The site on the DSP-PTPase phosphatase fused to NAD+ kinase domain-containing protein, from a candidate division KSB1 bacterium, poses a problem of polar recognition. It is built mostly of loops, where basic and acidic side chains lie among exposed backbone groups, and a binder must compensate for the water it displaces from them.

Target sequence: MKKLVFPLLITLFVIKASAQEKDSNNANRLVQIEAALKSEVPRVLCLNENVATGGQPKSAAFAKLASNGYRSVLTLRTDKENVDLKKDRELTEAAGMRYIQIPVVTAAPDPKHVEEFIKTVQDKKNYPMLIYCGSANRVAAFWMIYRVVAEGWAEEKAMEEAVKIGLTRPELKAFVQSYLASNKQK

Starting 64-residue minibinder: MLEFNPEYMEEYERLMRESKRNLFQFIKKNGGKVTEAEFKQMAGDILDLLIYKIEQVNLEKRAQ

Predicted complex (target, then binder):
């Protein structure tokens, strides 16, 4: 009788210790991925195992993302900017990832693009995903809206995260505030 | 506070030349015709990255 209880307790202890080791290895993996991407993606931030954010990647970033298990890349840049988005798409797709564009104009963001962004981020098939724009500012604004609207984050917490991502532009902050105020009335 | 350490001025100059080049490439890509809002958006993105990269130079040199 006492021998059956003793093996069960050892088994539960080993399972708990193994889970804690796995969580530590995931955190180390994310730190290593962020460090490896830092030379290729300005302002890169691995928010969690599913999403990283940043500014305009160098060409070598796309193969490196794929080798680190990324499945998609979402850009908020427009075709008018100093970027070859056709080349970014080609490099992304050649590496076996999905490339998605939602063109966001900083001076006049479109709420319809916010809806498209939320749908894209909610599609688990896109994970892990890099989301980028020119300087991470637009990404930060749209991600803040996603956190509040789709995940129910308090605005203050979502703003703290958005600032870490790269939210600095007053016009983008104003858009976020206006969007969230309108969304509460729905 | 953005700091400019005199010892790293060559690095800052390189970053500023890169930023200038990127802005002119934007103008050329659009055939020399951009709206004031489009120019401010692109210049703003370029400036945000320049500031970030200056901060990274300062942090990297401090860690050494």
């Amino acid at each position: 009788m006492k021998k059956l209880v003793f093996p069960l307790l050892i088994t539960l202890f080993v399972i708990k210790a193994s889970a804690q080791e796995k969580d530590s290895n995931n955190a180390n993996r994310l730190v290593q991925i962020e460090a490896a991407l830092k030379s290729e993606v300005p302002r890169v931030l691995c928010l969690n195992e599913n999403v990283a954010t940043g500014g305009q990647p160098k060409s070598a970033a796309f193969a490196k993302l794929a080798s680190n298990g990324y499945r998609s890349v979402l850009t908020l840049r427009t075709d008018k900017e100093n970027v070859d988005l056709k080349k970014d798409r080609e490099l992304t797709e050649a590496a076996g990832m999905r490339y998605i564009q939602i063109p966001v104009v900083t001076a006049a963001p479109d709420p319809k693009h916010v809806e498209e962004f939320i749908k894209t981020v909610q599609d688990k098939k896109n994970y892990p995903m890099l989301i980028y724009c020119g300087s991470a500012n637009r990404v930060a604004a749209f991600w803040m809206i996603y956190r509040v609207v789709a995940e129910g984050w308090a605005e203050e917490k979502a703003m703290e995260e958005a600032v870490k991502i790269g939210l600095t532009r007053p016009e983008l902050k104003a858009f976020v505030q206006s969007y969230l105020a309108s969304n509460k009335q729905k | 506070m953005l700091e400019f350490n005199p010892e790293y001025m060559e690095e800052y100059e390189r970053l500023m030349r890169e930023s200038k080049r990127n802005l002119f490439q934007f103008i050329k890509k659009n055939g020399g015709k951009v709206t004031e809002a489009e120019f401010k958006q692109m210049a703003g993105d370029i400036l945000d990255l320049l500031i970030y990269k200056i901060e990274q130079v300062n942090l990297e040199k401090r860690a050494q």

All structures and effects described here were computed, and none was confirmed by experiment. Each mutant was made from and compared with the reference, the best design up to that point.

D48L, in binder helix 2, decreased predicted affinity. Asp48 had hydrogen-bonded to target Ser135 and Asn137, whereas leucine only rested against Ser135, probably leaving these polar groups without a partner.

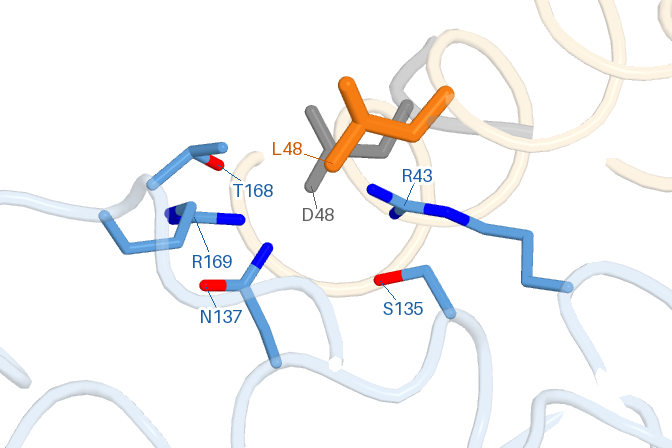
D48L near target Ser135, Asn137 and Arg169, with the old side chain gray, the new one orange and target residues blue. Each close-up shows one of several predicted models, with close polar atoms joined by dashes; the description keeps to bonds found in a majority of the models.

Q41D, in the same helix, was predicted to be neutral. Aspartate moved a hydrogen bond from the backbone of target Thr106 to that of Ala107 and paired with target Arg169. Proximity to target Glu171 and lost packing elsewhere may have cancelled the gain.

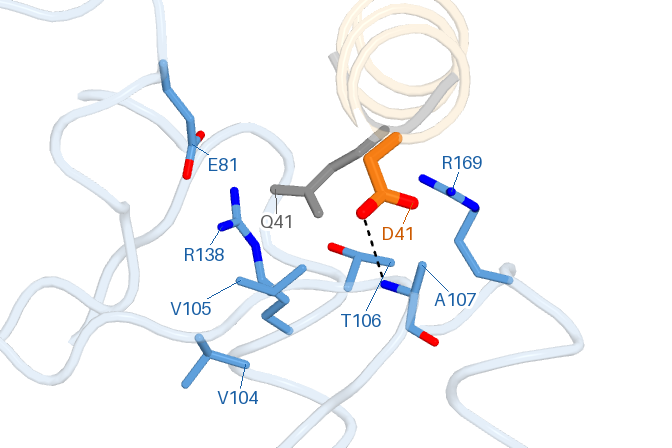
Q41D near target Thr106, Ala107 and Arg169.

With D45E, also in helix 2, computed binding held steady. Glutamate lost the contacts with target Ser135 but kept the salt bridge to Arg138, suggesting that charge mattered more here than length.

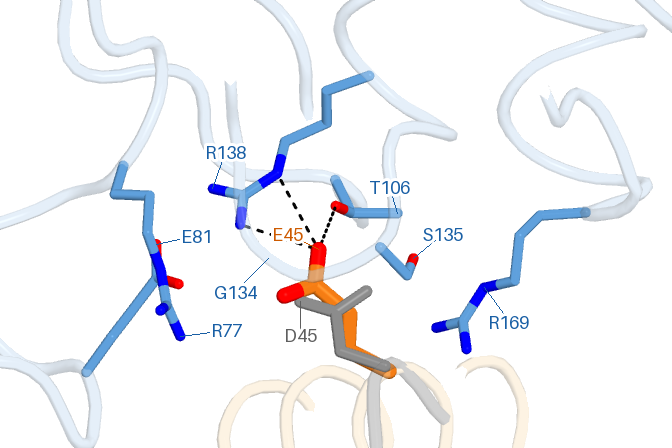
D45E near target Ser135 and Arg138.

Combining Q41D, D45F and Y52L in helix 2 made the modelled interface deteriorate severely, and the binder could not be placed reliably. Removing the carboxylate that faced target Arg138 was a plausible cause, but the tyrosine lying against target Pro42 and Arg43 was lost too.

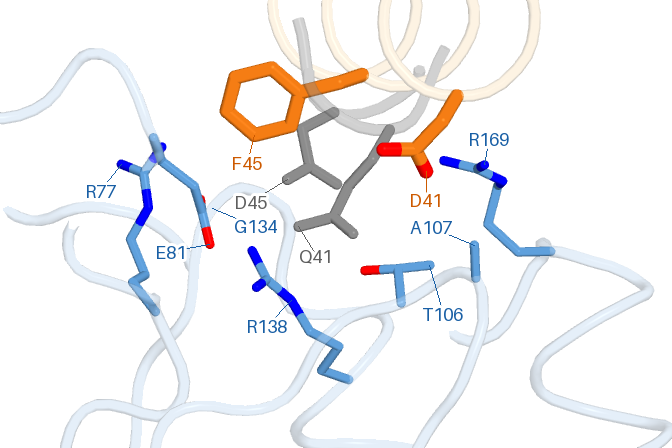
D45F and Q41D near target Thr106, Arg138 and Arg169.

E38D, in helix 2, increased predicted affinity, and this mutant became the reference. Glu38 had formed a salt bridge with target Lys80, which the shorter aspartate hardly reached, so the local contacts did not explain the gain. A small shift of the helix may have helped, since binder Gln41 now met target Glu81 and the backbone of binder Gly44 bonded to target Arg169.

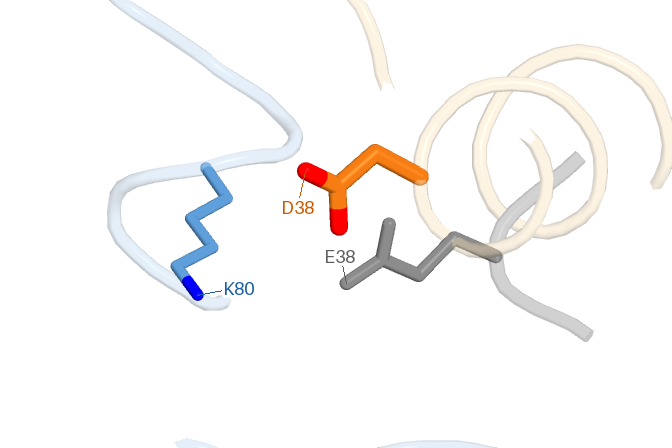
E38D near target Lys80.

F26R in helix 1, together with D45T and D48S, was predicted to be strongly deleterious. No dependable binding mode emerged. The mutant lacked both the ring that lay against target Glu81 and the carboxylates paired with target Arg138 and Arg169, and these losses could not be separated.

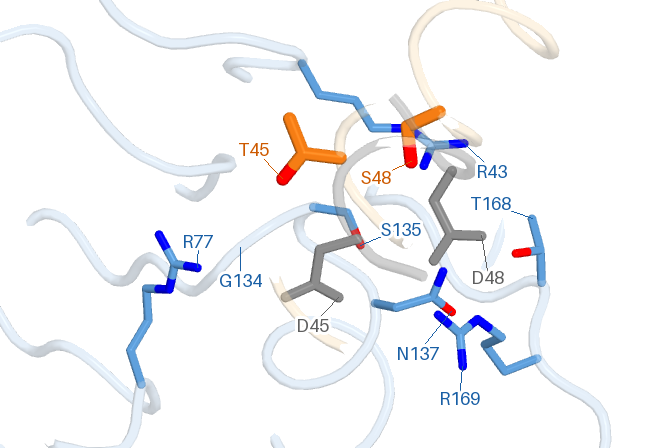
D45T and D48S, superimposed on the reference pose, near target Ser135, Asn137 and Arg169.

Computed binding went down with K53N in helix 2. Neither side chain touched the target consistently, and contacts elsewhere were both gained and lost, leaving the decline unexplained.

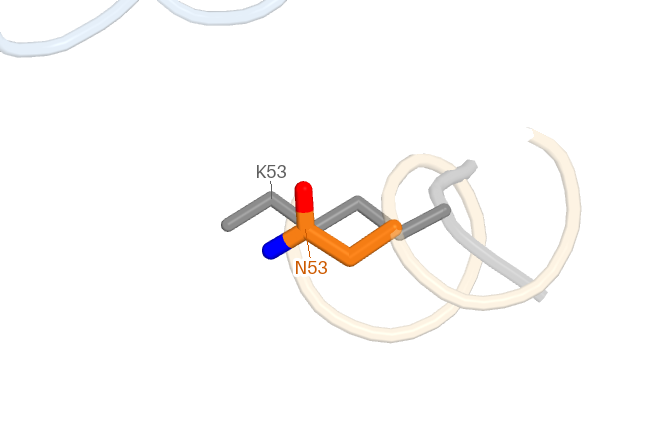
K53N, with no target residue close enough to be drawn.

Predicted affinity decreased when D38E, L49Q and I51A were combined in helix 2. Glu38 regained its salt bridge to target Lys80, while position 51 had no lasting contact before or after. Gln49 lost the contact that leucine had made with target Pro42, a ring probably better suited to a nonpolar neighbour, although no single replacement could be blamed.

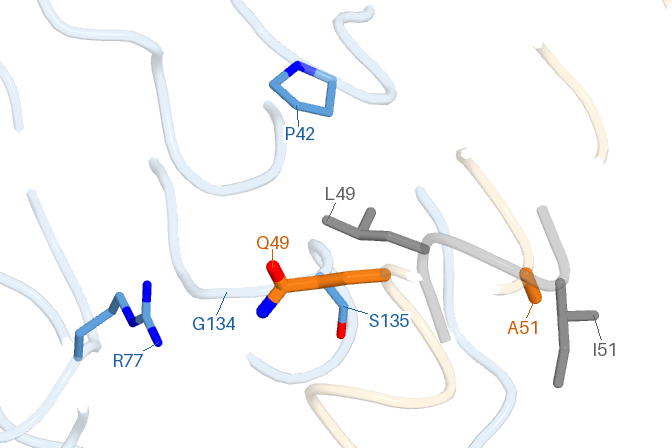
L49Q and I51A, shown with target Pro42, Gly134 and Ser135.

D45V sent computed binding sharply down. Valine still touched target Gly134 but lost Ser135 and the salt bridge to Arg138, and the bond from binder Gly44 to target Arg169 disappeared. Given the tolerance of glutamate, this position appeared to need a negative charge.

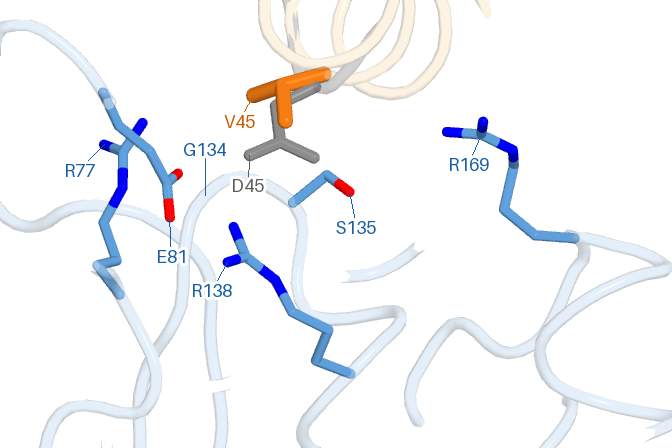
D45V near target Gly134, Arg138 and Arg169.

The modelled interface improved with M42E in helix 2, which was carried forward. Methionine had only grazed target Arg77 and Glu81, whereas glutamate formed a salt bridge with Arg77 and a hydrogen bond to the backbone of target Asn82. Binder Asn22, Gln25 and Lys29, in helix 1, also gained hydrogen bonds to this loop. These gains apparently outweighed any repulsion from target Glu81.

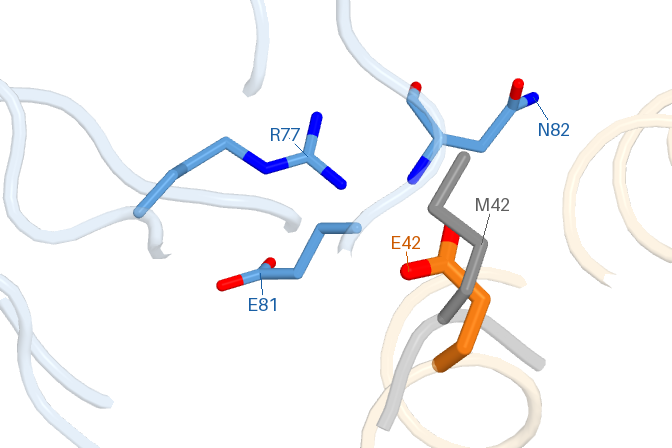
M42E near target Arg77, Glu81 and Asn82.

E10P in helix 1, with D38E and I46T in helix 2, was predicted to be beneficial, and all three entered the reference. Asp38 had by now formed a salt bridge with target Lys80, and glutamate kept it while adding packing. Binder Asn22 and Asn30 gained contacts with target Asn82 and Lys80, respectively. Positions 10 and 46 made no persistent target contact but could have acted through the fold, so the credit could not be assigned.

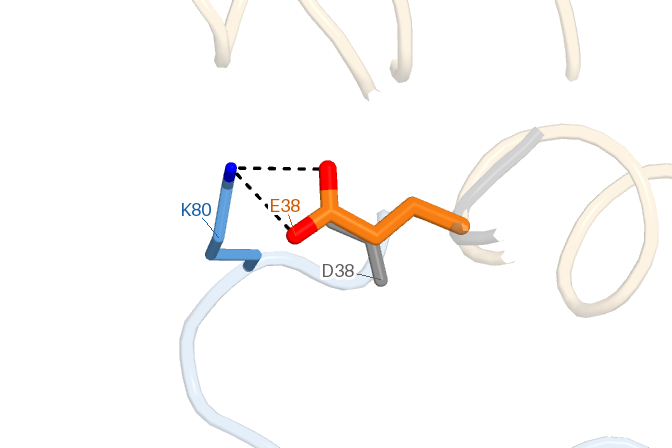
D38E near target Lys80.

R14E in helix 1, with K53E and Q56E in helix 2, left predicted affinity essentially unchanged and was not retained. Binder position 56 exchanged a hydrogen bond to target Lys38 for a salt bridge, perhaps an even trade. Position 53 still only brushed target Pro42, and position 14 stayed out of regular contact.

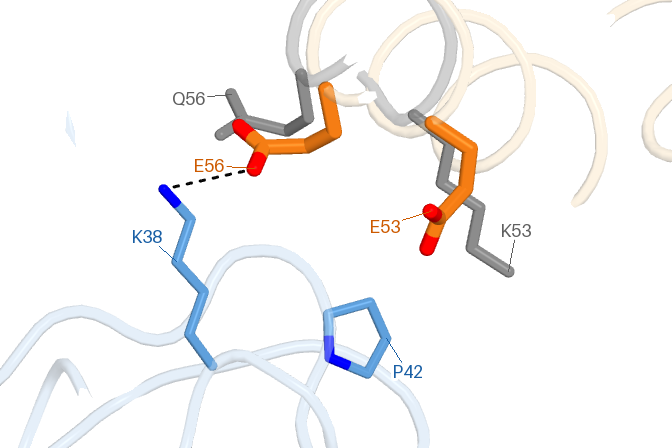
Q56E and K53E near target Lys38 and Pro42.

With E38I, the modelled interface deteriorated greatly. Isoleucine lay against target Lys80 but could not pair with its charge, and helix 1 lost hydrogen bonds to target Asp79 and Asn82. As both acids had served at this position, negative charge seemed more valuable than packing alone.

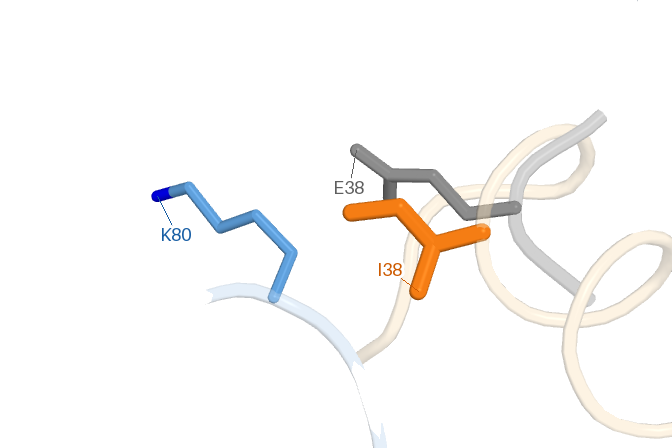
E38I near target Lys80.

D45Y caused a large decrease in predicted affinity, and the binder's placement became uncertain. In the reference, Asp45 engaged target Ser135, Arg138 and Arg169. A bulky, neutral ring presumably matched neither the space nor the charge there.

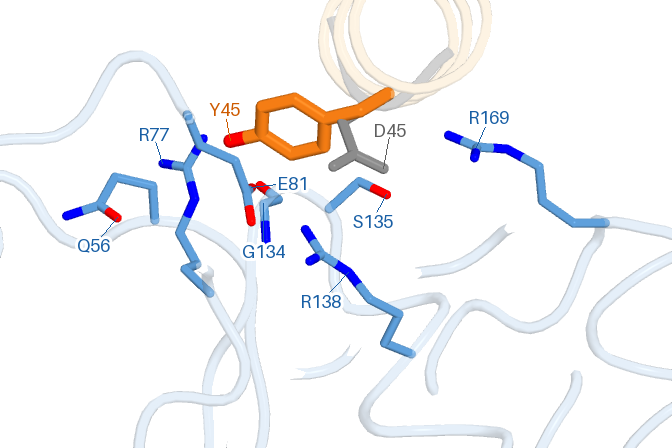
D45Y, superimposed on the reference pose, near target Ser135, Arg138 and Arg169.

Computed binding went far down for K29H combined with E42D and L49V, and the model settled on no trustworthy arrangement. Binder Lys29 had bonded to the backbone of target Asp79, Glu81 and Val83, Glu42 had reached target Arg77, and Leu49 had covered target Pro42. Each new side chain was shorter, so lost reach at any of them may have contributed.

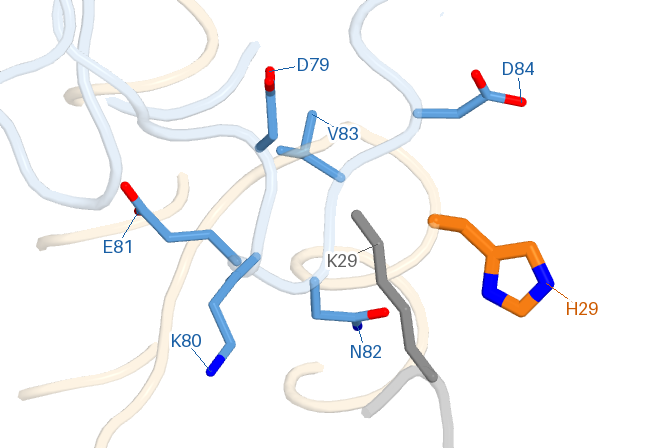
K29H, superimposed on the reference pose, near target Asp79, Glu81 and Val83.

E42L was predicted to be highly deleterious. Like the original methionine, leucine scarcely met target Arg77 and Glu81, and both it and binder Asn22 lost hold of target Asn82. Binder Asp45 picked up a salt bridge to Arg77, which evidently did not compensate.

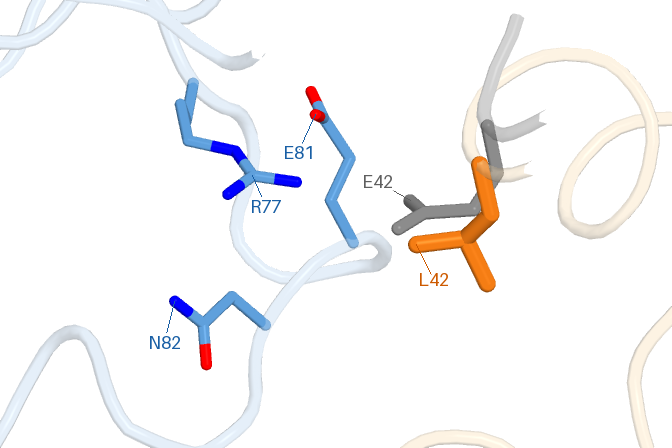
E42L near target Arg77, Glu81 and Asn82.

The modelled interface neither improved nor deteriorated appreciably with D48E. Aspartate's bonds to target Ser135, Asn137 and Arg169 gave way to a salt bridge with target Arg43 and a hydrogen bond to Thr168. Unlike leucine, the longer acid seemed able to find equivalent polar partners.

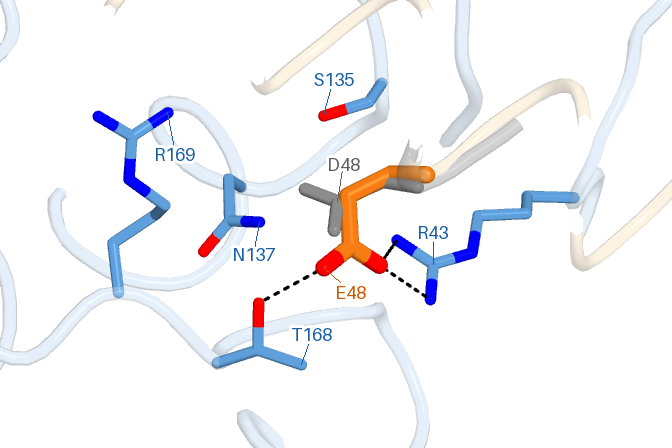
D48E near target Arg43, Ser135 and Thr168.

Y52F left computed binding about level. Phenylalanine stayed against target Arg43 but lost the hydrogen bond to its backbone and the contact with target Pro42, implying that the hydroxyl contributed little.

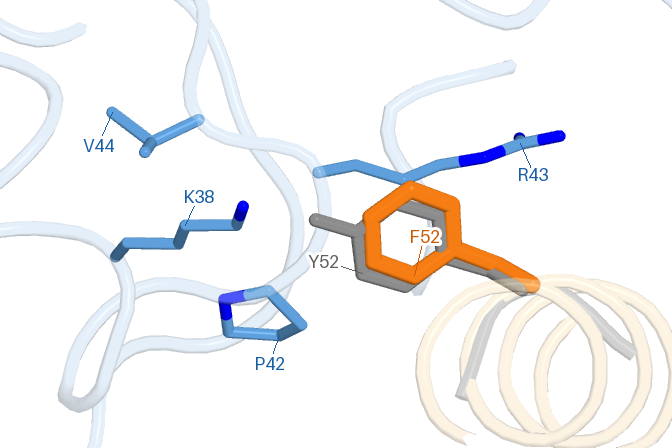
Y52F near target Pro42 and Arg43.

The best design was the reference established by E10P, D38E and I46T. Because position 38 had reverted, it differed from the start only by E10P, M42E and I46T. Its predicted affinity was far higher than that of the starting design, and its interface was modelled with confidence.

Final sequence: MLEFNPEYMPEYERLMRESKRNLFQFIKKNGGKVTEAEFKQEAGDTLDLLIYKIEQVNLEKRAQ

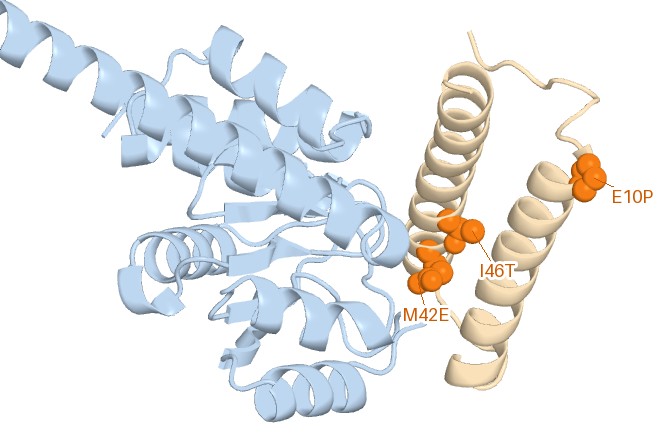
The final complex, with the target pale blue, the binder pale orange and the side chains changed by E10P, M42E and I46T as orange spheres.

Overall, the predictions favored a row of carboxylates on binder helix 2: position 38 facing target Lys80, 42 facing Arg77, 45 facing Arg138 and Arg169, and 48 facing Ser135, Asn137 and Arg169. Either acid was accommodated at 38, 45 and 48, while glutamate was the best residue tried at 42. Further along, binder Leu49 and an aromatic ring at 52 covered target Pro42 and Arg43. In helix 1, binder Asn22, Gln25, Phe26, Lys29 and Asn30 held the target loop from Asp79 to Val83, largely through hydrogen bonds, although these residues and Leu49 were never replaced singly. The changes most clearly disfavored in the models were exchanges of the four acids for nonpolar or aromatic side chains, above all at binder positions 38, 42 and 45.